Mutating a minibinder against a cyanobacterial addiction module antidote protein

Target, an addiction module antidote protein from Cyanophyceae: MPTESYDDILVEELCDVEVAADYLSAAIEGGNVAEFLMALRYVADAHGGVGILAEITDLNRQSLYKMLSEHGNPTLINLIAVLKSVGLTLTVKPIESNAA

Starting minibinder: SEEEQKKKLKKLKKVLEAMIEKTEDELEDEDISEEDKKNTKKVKKLLKEMLKIAKEVKNPNEAKDVLLDLAKEMAKNQSPGGEHEIWHIKTILN

Modelled complex:
Amino acid sequence: MPTESYDDILVEELCDVEVAADYLSAAIEGGNVAEFLMALRYVADAHGGVGILAEITDLNRQSLYKMLSEHGNPTLINLIAVLKSVGLTLTVKPIESNAA
Amino acid sequence: SEEEQKKKLKKLKKVLEAMIEKTEDELEDEDISEEDKKNTKKVKKLLKEMLKIAKEVKNPNEAKDVLLDLAKEMAKNQSPGGEHEIWHIKTILN
């Protein structure tokens, strides 16, 4: 009988915003949007859950659940709002292709 | 420091044990595809090898390179959520 699952361990660690930023950055670096959205769902769970984020972003709770699923397709505006609700922002960096 | 490396090692073992349990739960899912089943079995084997190594060393730096190589091998055998697990292992090791 497990007392703490891997998912619970991960969510607990993602309460640290610096850890959450590193986690999401690694997920988007992989280039799979579905994995990034599922990673953001874990971060949302760590930062008060979808209910609290729905209040902050003024988004419908069901829309937010759908948005943060493997088949989600958030607008950029809504993605930015969700990230801000958990204390995060987007940055853009050049691809380091010429070092090789 | 020695105390910091002890904490990392304890954390690594805890995370690896939870990851192994997750693979066991996934293998019990009757809806798992044959491809996902093969990948999950290999991931479980790699995680068990990492856990064995983590139990044999006094700090993670003694085995950092081999642990990272095993994590790279896990990446070749991705299952649902596998990239999050690889990130987690790498983060603990630095």

All structures and outcomes described here were predicted by computation, and none was measured.

Round 1. Carrying M19E/E83D, the binder was predicted to be far weaker than its parent, the starting design. Binder Met19, in helix 1, had packed against target Tyr6, while Glu83, in helix 4, lay near the like-charged target Glu35. The mutations put a charge at the packing site and kept the one near Glu35. No reliable complex emerged, so their effects could not be separated.

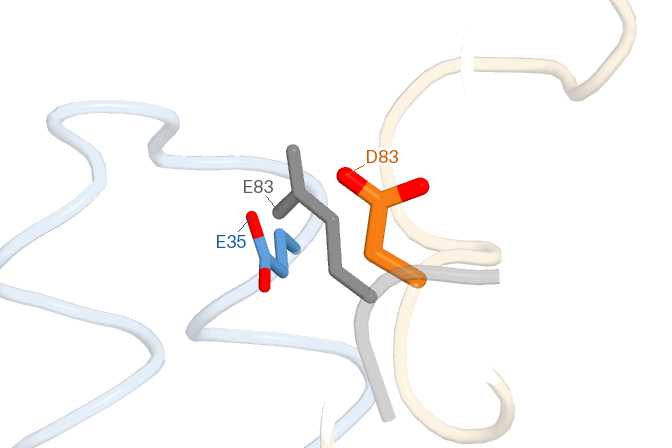
E83D near target Glu35, with the old side chain gray, the new one orange and target residues blue. These views use one predicted model apiece and draw its polar contacts as dashes; some don't hold up in repeat predictions, and the text doesn't count them.

Round 2. Predicted affinity after M19R/E21D/K22I stood below the parent's. Binder Lys22, in helix 1, had packed on target Tyr6 and formed a salt bridge with target Asp7, which isoleucine cannot do. Arginine brought a charge to the neighboring Tyr6 contact at position 19, while Glu21 had lacked a steady partner. The binding mode became uncertain.

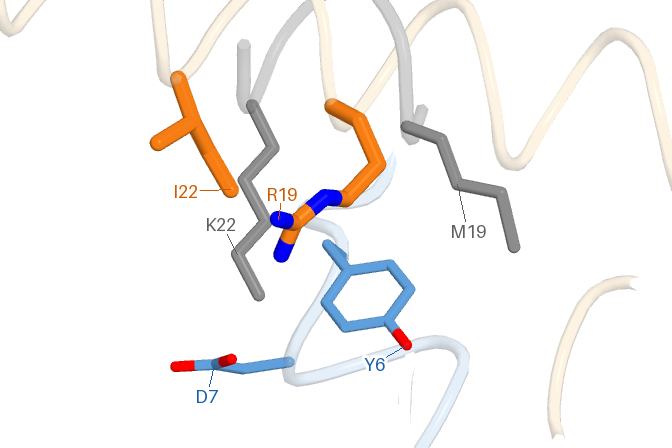
K22I and M19R with target Tyr6 and Asp7.

Round 3. When V15A/E85Q was introduced, the modelled complex was weaker. Binder Val15 had grazed target Tyr6 and Ile9, and alanine reached only Tyr6. In helix 4, Gln85 packed on Tyr6 as glutamate had. Binder His84 gained contact with target Glu35, but His88 lost its packing on target Leu10, so reduced hydrophobic contact may have been the cost.

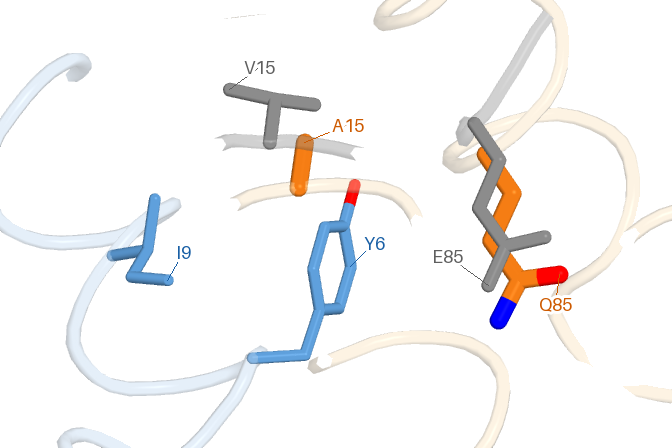
E85Q and V15A with target Tyr6 and Ile9.

Round 4. The computed consequence of H84D/E85K was greatly weakened binding. Binder His84 had hydrogen-bonded to target Tyr23 and packed on it and Ala39. Aspartate replaced that ring with a negative charge facing an acidic target, while lysine reversed the charge beside target Tyr6. The variant could not be placed with confidence, leaving the cause unresolved.

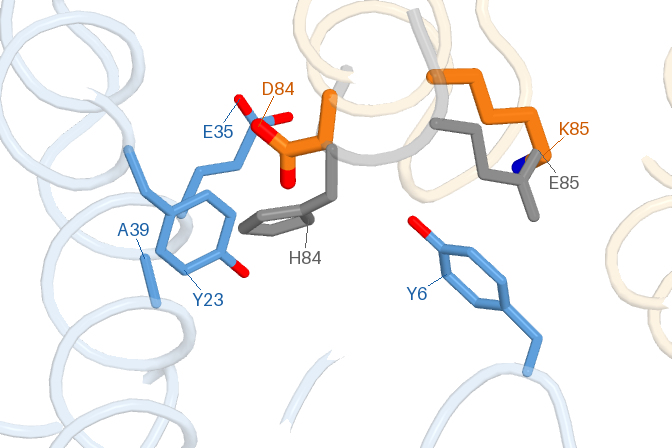
H84D and E85K, laid onto the earlier design's pose, with target Tyr6, Tyr23, Glu35 and Ala39.

Round 5. M19N/Q78K/E85K weakened predicted affinity for the target. Binder Met19 and Glu85 had both rested on target Tyr6, whereas the loop residue Gln78 had no stable contact. Short, polar asparagine would cover an aromatic ring less well than methionine, but without a dependable structure this remained an inference.

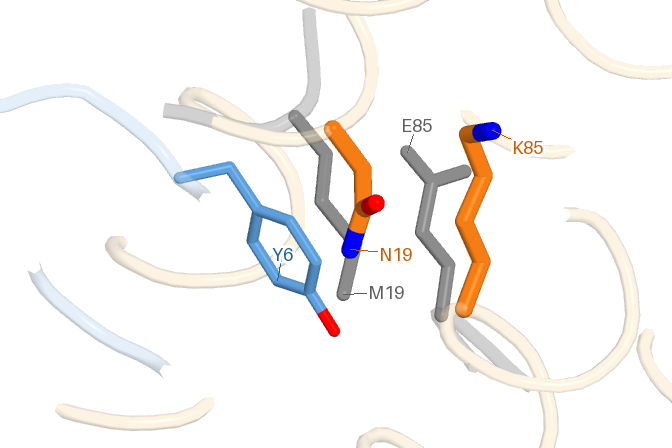
M19N and E85K with target Tyr6.

Round 6. Checked in silico, A18Q/K22L looked like a major downgrade. Binder Ala18 had packed on target Tyr6, where glutamine may have been too large, and leucine could not keep the salt bridge from position 22 to target Asp7. The prediction settled on no clear binding mode.

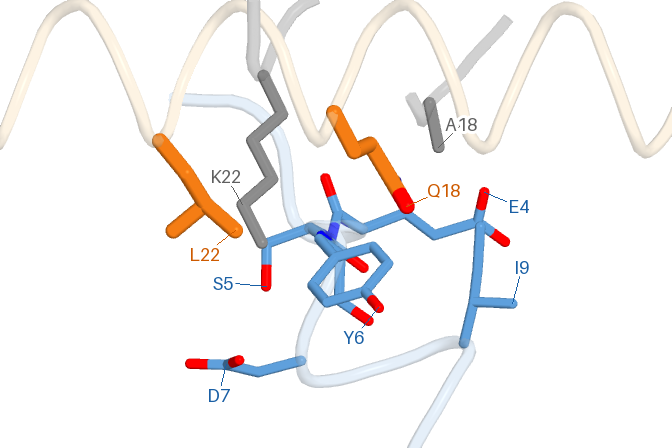
A18Q and K22L with target Glu4, Ser5, Tyr6, Asp7 and Ile9.

Round 7. With K14I/K22R, the binder was probably much weaker than the parent. Binder Lys14, in helix 1, had paired with target Glu4 and packed on Ile9. Isoleucine removed that charge, while arginine kept the charge at position 22 but changed its shape. No trustworthy complex was obtained, and either mutation could have been responsible.

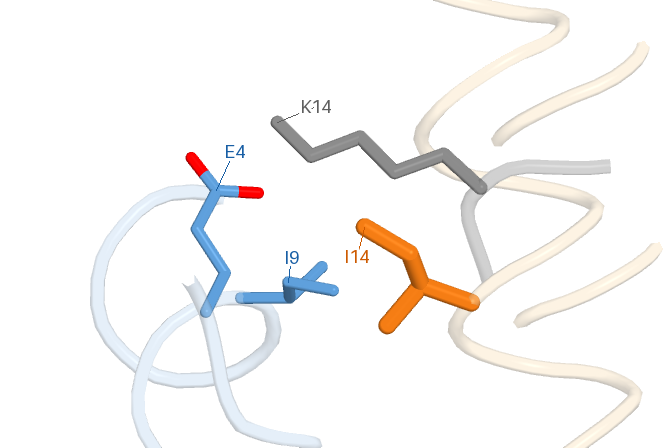
K14I with target Glu4 and Ile9.

Round 8. Computed affinity after E83H/E85R stood above the parent's. Binder Glu83 had faced the like charge of target Glu35, whereas His83 packed on that residue and hydrogen-bonded to it through the backbone. Arg85 only brushed target Tyr6, and binder Lys22 gained a hydrogen bond to target Tyr42. Removing acidic side chains near an acidic surface plausibly helped, although neither mutation was tested alone. This variant became the parent.

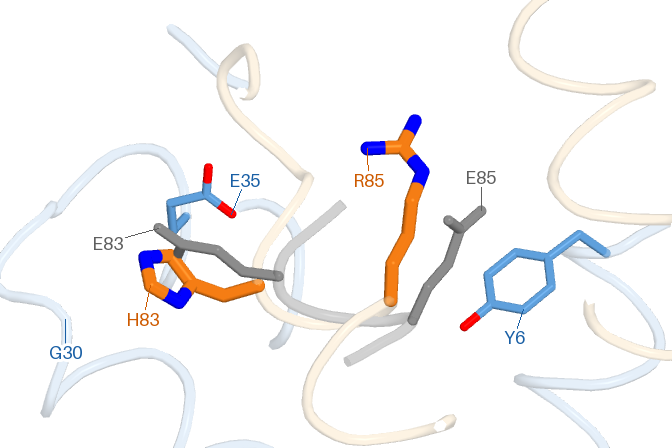
E83H and E85R with target Tyr6, Gly30 and Glu35.

Round 9. Introducing M19A/S79I/H88F loosened the predicted complex. Binder Ala19 still packed on target Tyr6, with less side chain to offer, and Ile79, like serine, only skimmed target Glu35 from its loop. In helix 4, Phe88 gave up histidine's hydrogen bonds to target Tyr6 and Glu13 but extended its packing to Ile9. Binder Arg85 settled on Tyr6, and Lys22 lost its bond to target Tyr42. These mixed changes singled out no cause.

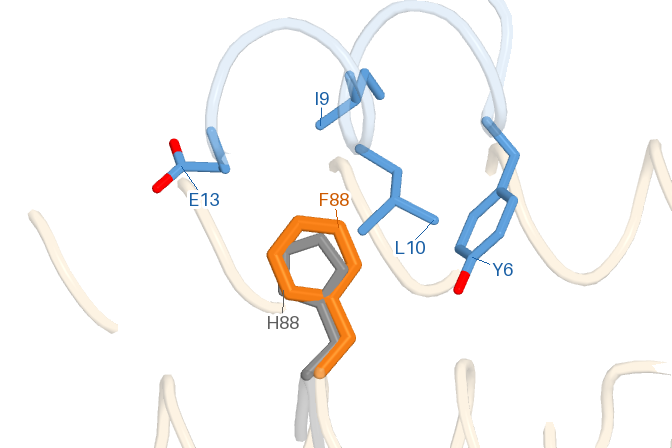
H88F with target Tyr6, Ile9, Leu10 and Glu13.

Round 10. A18G/R85H resulted in weakened binding in the model. Without its methyl group, binder position 18 hardly reached target Tyr6, and His85 lost arginine's light contact with the same ring. Binder Lys22 also stopped packing there, and Gly81 lost a backbone hydrogen bond to target Glu35. Poorer coverage of Tyr6 was a likely cause, and glycine may also have destabilized helix 1.

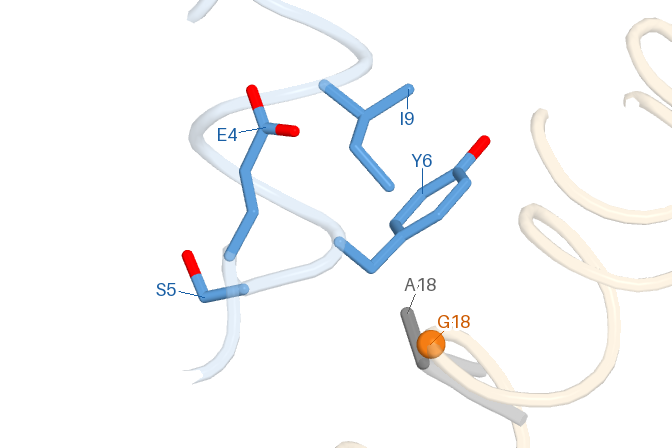
A18G with target Glu4, Ser5, Tyr6 and Ile9.

Round 11. E17K/A71L/H84G improved predicted affinity for the target. Binder positions 17, in helix 1, and 71, in helix 3, had no steady target contact before or after. His84 had been packing on target Tyr6, Leu10 and Tyr23 in this parent, whereas glycine only lightly touched Tyr6, Tyr23 and Glu35. The contacts did not explain the gain, though a smaller residue might have let helix 4 seat better. All three mutations were carried forward.

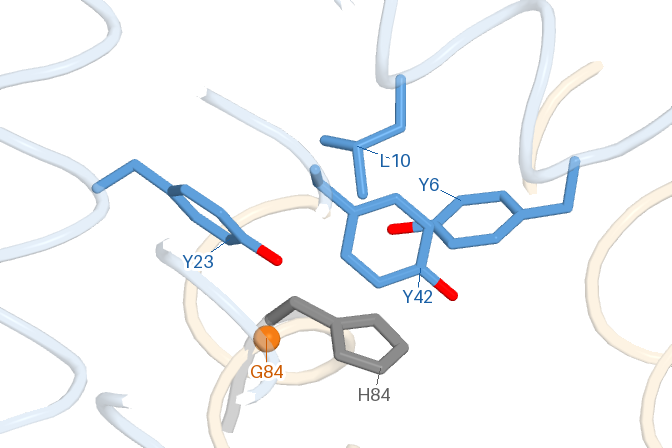
H84G with target Tyr6, Leu10, Tyr23 and Tyr42.

Round 12. In silico, S79L/H83M looked about even with the parent. Binder Leu79 stayed at the fringe of target Glu35. Met83 kept the packing and backbone hydrogen bond to Glu35 and also reached target Gly30. A backbone bond needs no particular side chain, which may explain why methionine could stand in for histidine. The parent was retained.

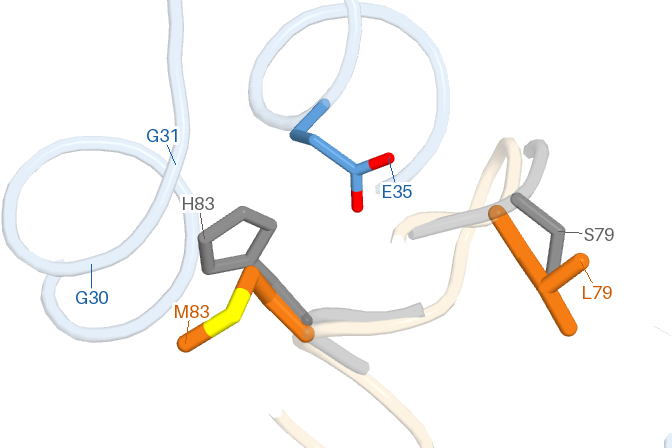
H83M and S79L with target Gly30, Gly31 and Glu35.

Round 13. Bearing S79Y/W87Q, the binder was probably weaker than the parent. Binder Trp87, in helix 4, had lain across target Val19, Tyr23 and Ala26 and hydrogen-bonded to Asp22. Glutamine merely packed on Asp22 and Ala26, and Tyr79 found no steady partner. Hydrogen bonds to target Glu35 rearranged, and binder Lys22 lost its bond to target Tyr42. Losing the broad indole surface was the likeliest explanation.

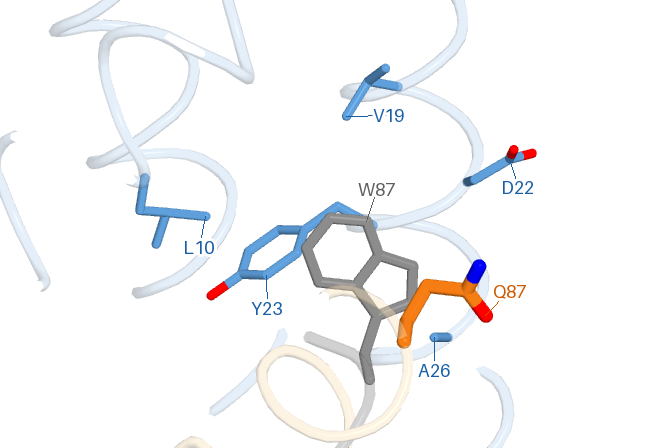
W87Q with target Leu10, Val19, Asp22, Tyr23 and Ala26.

Round 14. Modelled affinity after S79D/G81I/T91N fell below the parent's. Binder Ile81 packed on target Met38 but lost the backbone hydrogen bond that glycine had made to target Glu35, although His83 and Gly84 formed new bonds there. Asp79 lost serine's slight contact with Glu35, and Asn91, like threonine, grazed target Asp22. A branched residue may have strained the loop, or the added acid may have been repelled.

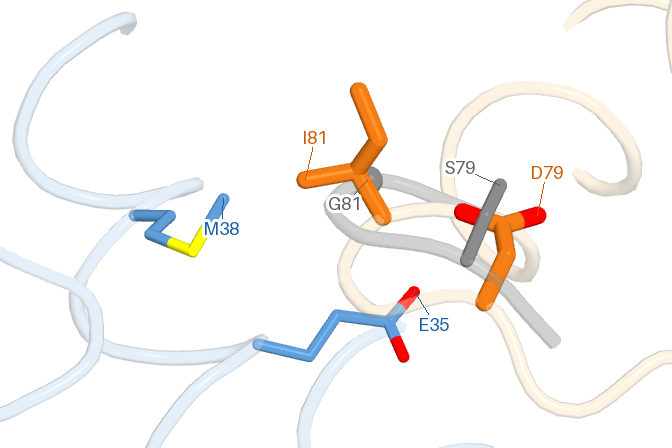
G81I and S79D with target Glu35 and Met38.

Round 15. Once K11R/A18V/K22Q was introduced, the computed complex was far weaker. Binder Arg11 kept the salt bridge to target Glu13, and Val18 added packing on target Ile9. Gln22 still lay on target Tyr6 but lost the links to Asp7 and Tyr42. Across the interface, binder Trp87 shifted from target Val19 and Asp22 toward Ala27 and Glu35. The missing salt bridge, or extra bulk at position 18, may have displaced the binder.

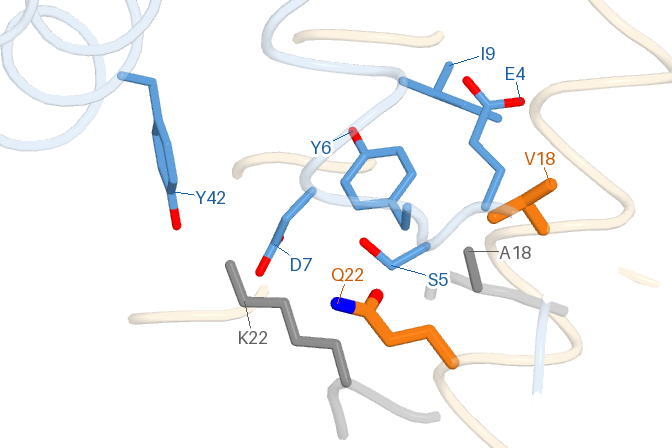
A18V and K22Q with target Glu4, Ser5, Tyr6, Asp7, Ile9 and Tyr42.

Round 16. The predicted consequence of Q78A/H83M/G84H was weakened binding. Binder position 78 remained out of steady contact, and the restored His84 packed on target Tyr6, Leu10, Tyr23 and Tyr42. Met83 packed on target Tyr23, Ala27 and Glu35, but positions 81 and 83 both lost their backbone bonds to Glu35. Since Met83 had been tolerated beside glycine in round 12, bulk at position 84 was the likelier problem.

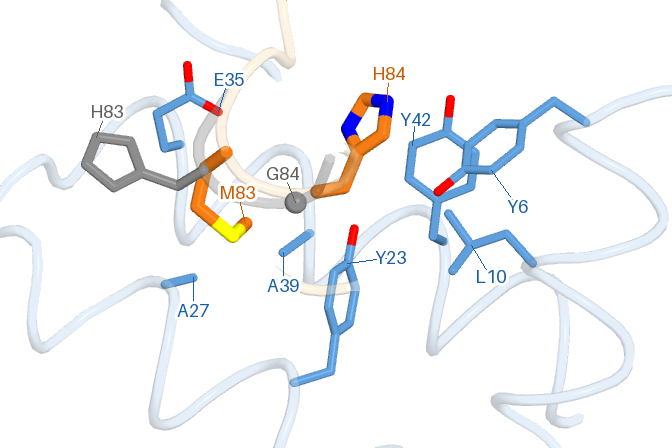
G84H and H83M with target Tyr6, Leu10, Tyr23, Ala27, Glu35, Ala39 and Tyr42.

Round 17. K48E/S79I/H88F raised predicted affinity for the target. Binder position 48, in helix 2, made no steady contact either way, and Ile79 stayed marginal. Phe88 again traded hydrogen bonds for packing across target Tyr6, Ile9, Leu10 and Glu13, a largely hydrophobic patch suited to its ring. Binder Arg85 gained packing on Tyr6, while Lys22 lost its bond to target Tyr42. The contrast with round 9 suggested that M19A had been costly there, but K48E and the different parent could also account for it. This variant became the parent.

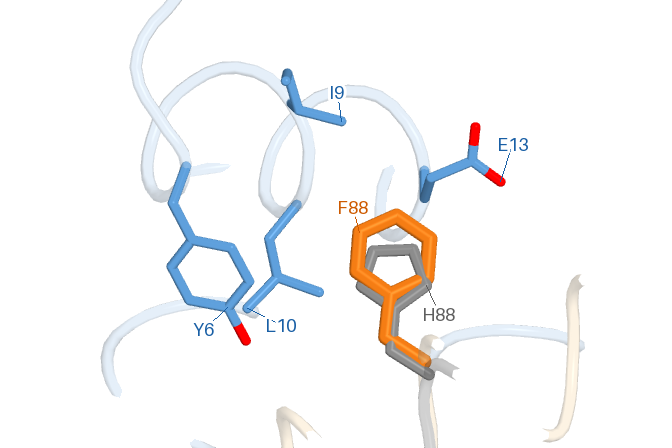
H88F with target Tyr6, Ile9, Leu10 and Glu13.

Round 18. Checked computationally, E21Q/L67F looked roughly equal to the parent. Binder Gln21 lost glutamate's glancing contact with target Thr3, and position 67, in helix 3, had no steady target contact with either side chain. Both sites appeared peripheral to binding, and neither mutation was kept.

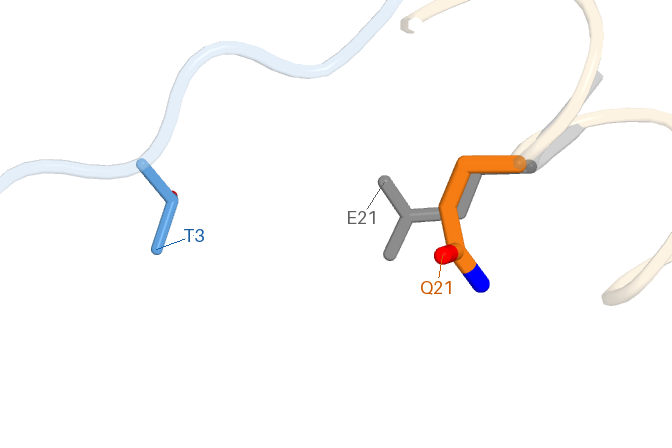
E21Q with target Thr3.

The best design came from round 17 and carried E17K/K48E/A71L/S79I/E83H/H84G/E85R/H88F. It had a confidently modelled interface and was predicted to bind far better than the starting design.

Final minibinder: SEEEQKKKLKKLKKVLKAMIEKTEDELEDEDISEEDKKNTKKVKKLLEEMLKIAKEVKNPNEAKDVLLDLLKEMAKNQIPGGHGRIWFIKTILN

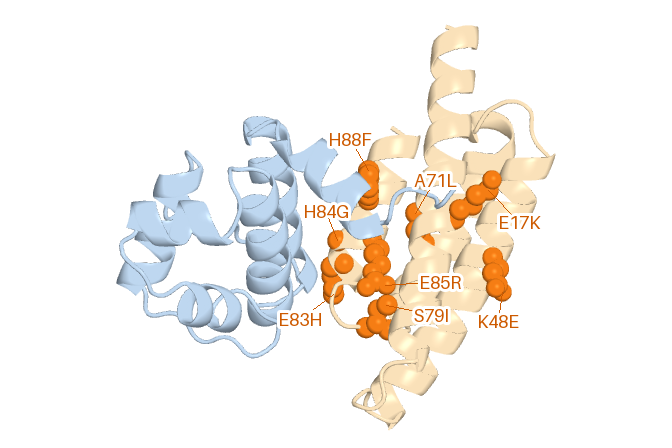
The final complex, with the target pale blue, the binder pale orange and side chains that differ from the start as orange spheres.

Against this target, the predictions favored a binder that matched acidic residues with positive charges and covered the nonpolar surface between them. In helix 1, binder Lys11, Lys14 and Lys22 paired with target Glu13, Glu4 and Asp7, respectively. Target Tyr6 was enclosed by the small binder Ala18, the hydrophobic Met19 and the long Lys22 and Arg85. In helix 4, large aromatic side chains were favored, with Trp87 on target Val19, Tyr23 and Ala26, and Phe88 on Tyr6, Ile9 and Leu10. Target Glu35 was held by the backbone of binder residues 81 to 83, where the preferred arrangement had glycine at 81, histidine or methionine at 83 and glycine next door at 84.

The predictions disfavored variants that replaced Ala18, Met19, Lys14, Lys22 or Trp87, put acids near target Glu35, or added bulk at binder positions 81 and 84. Because every round combined mutations, these preferences remained inferences about individual positions.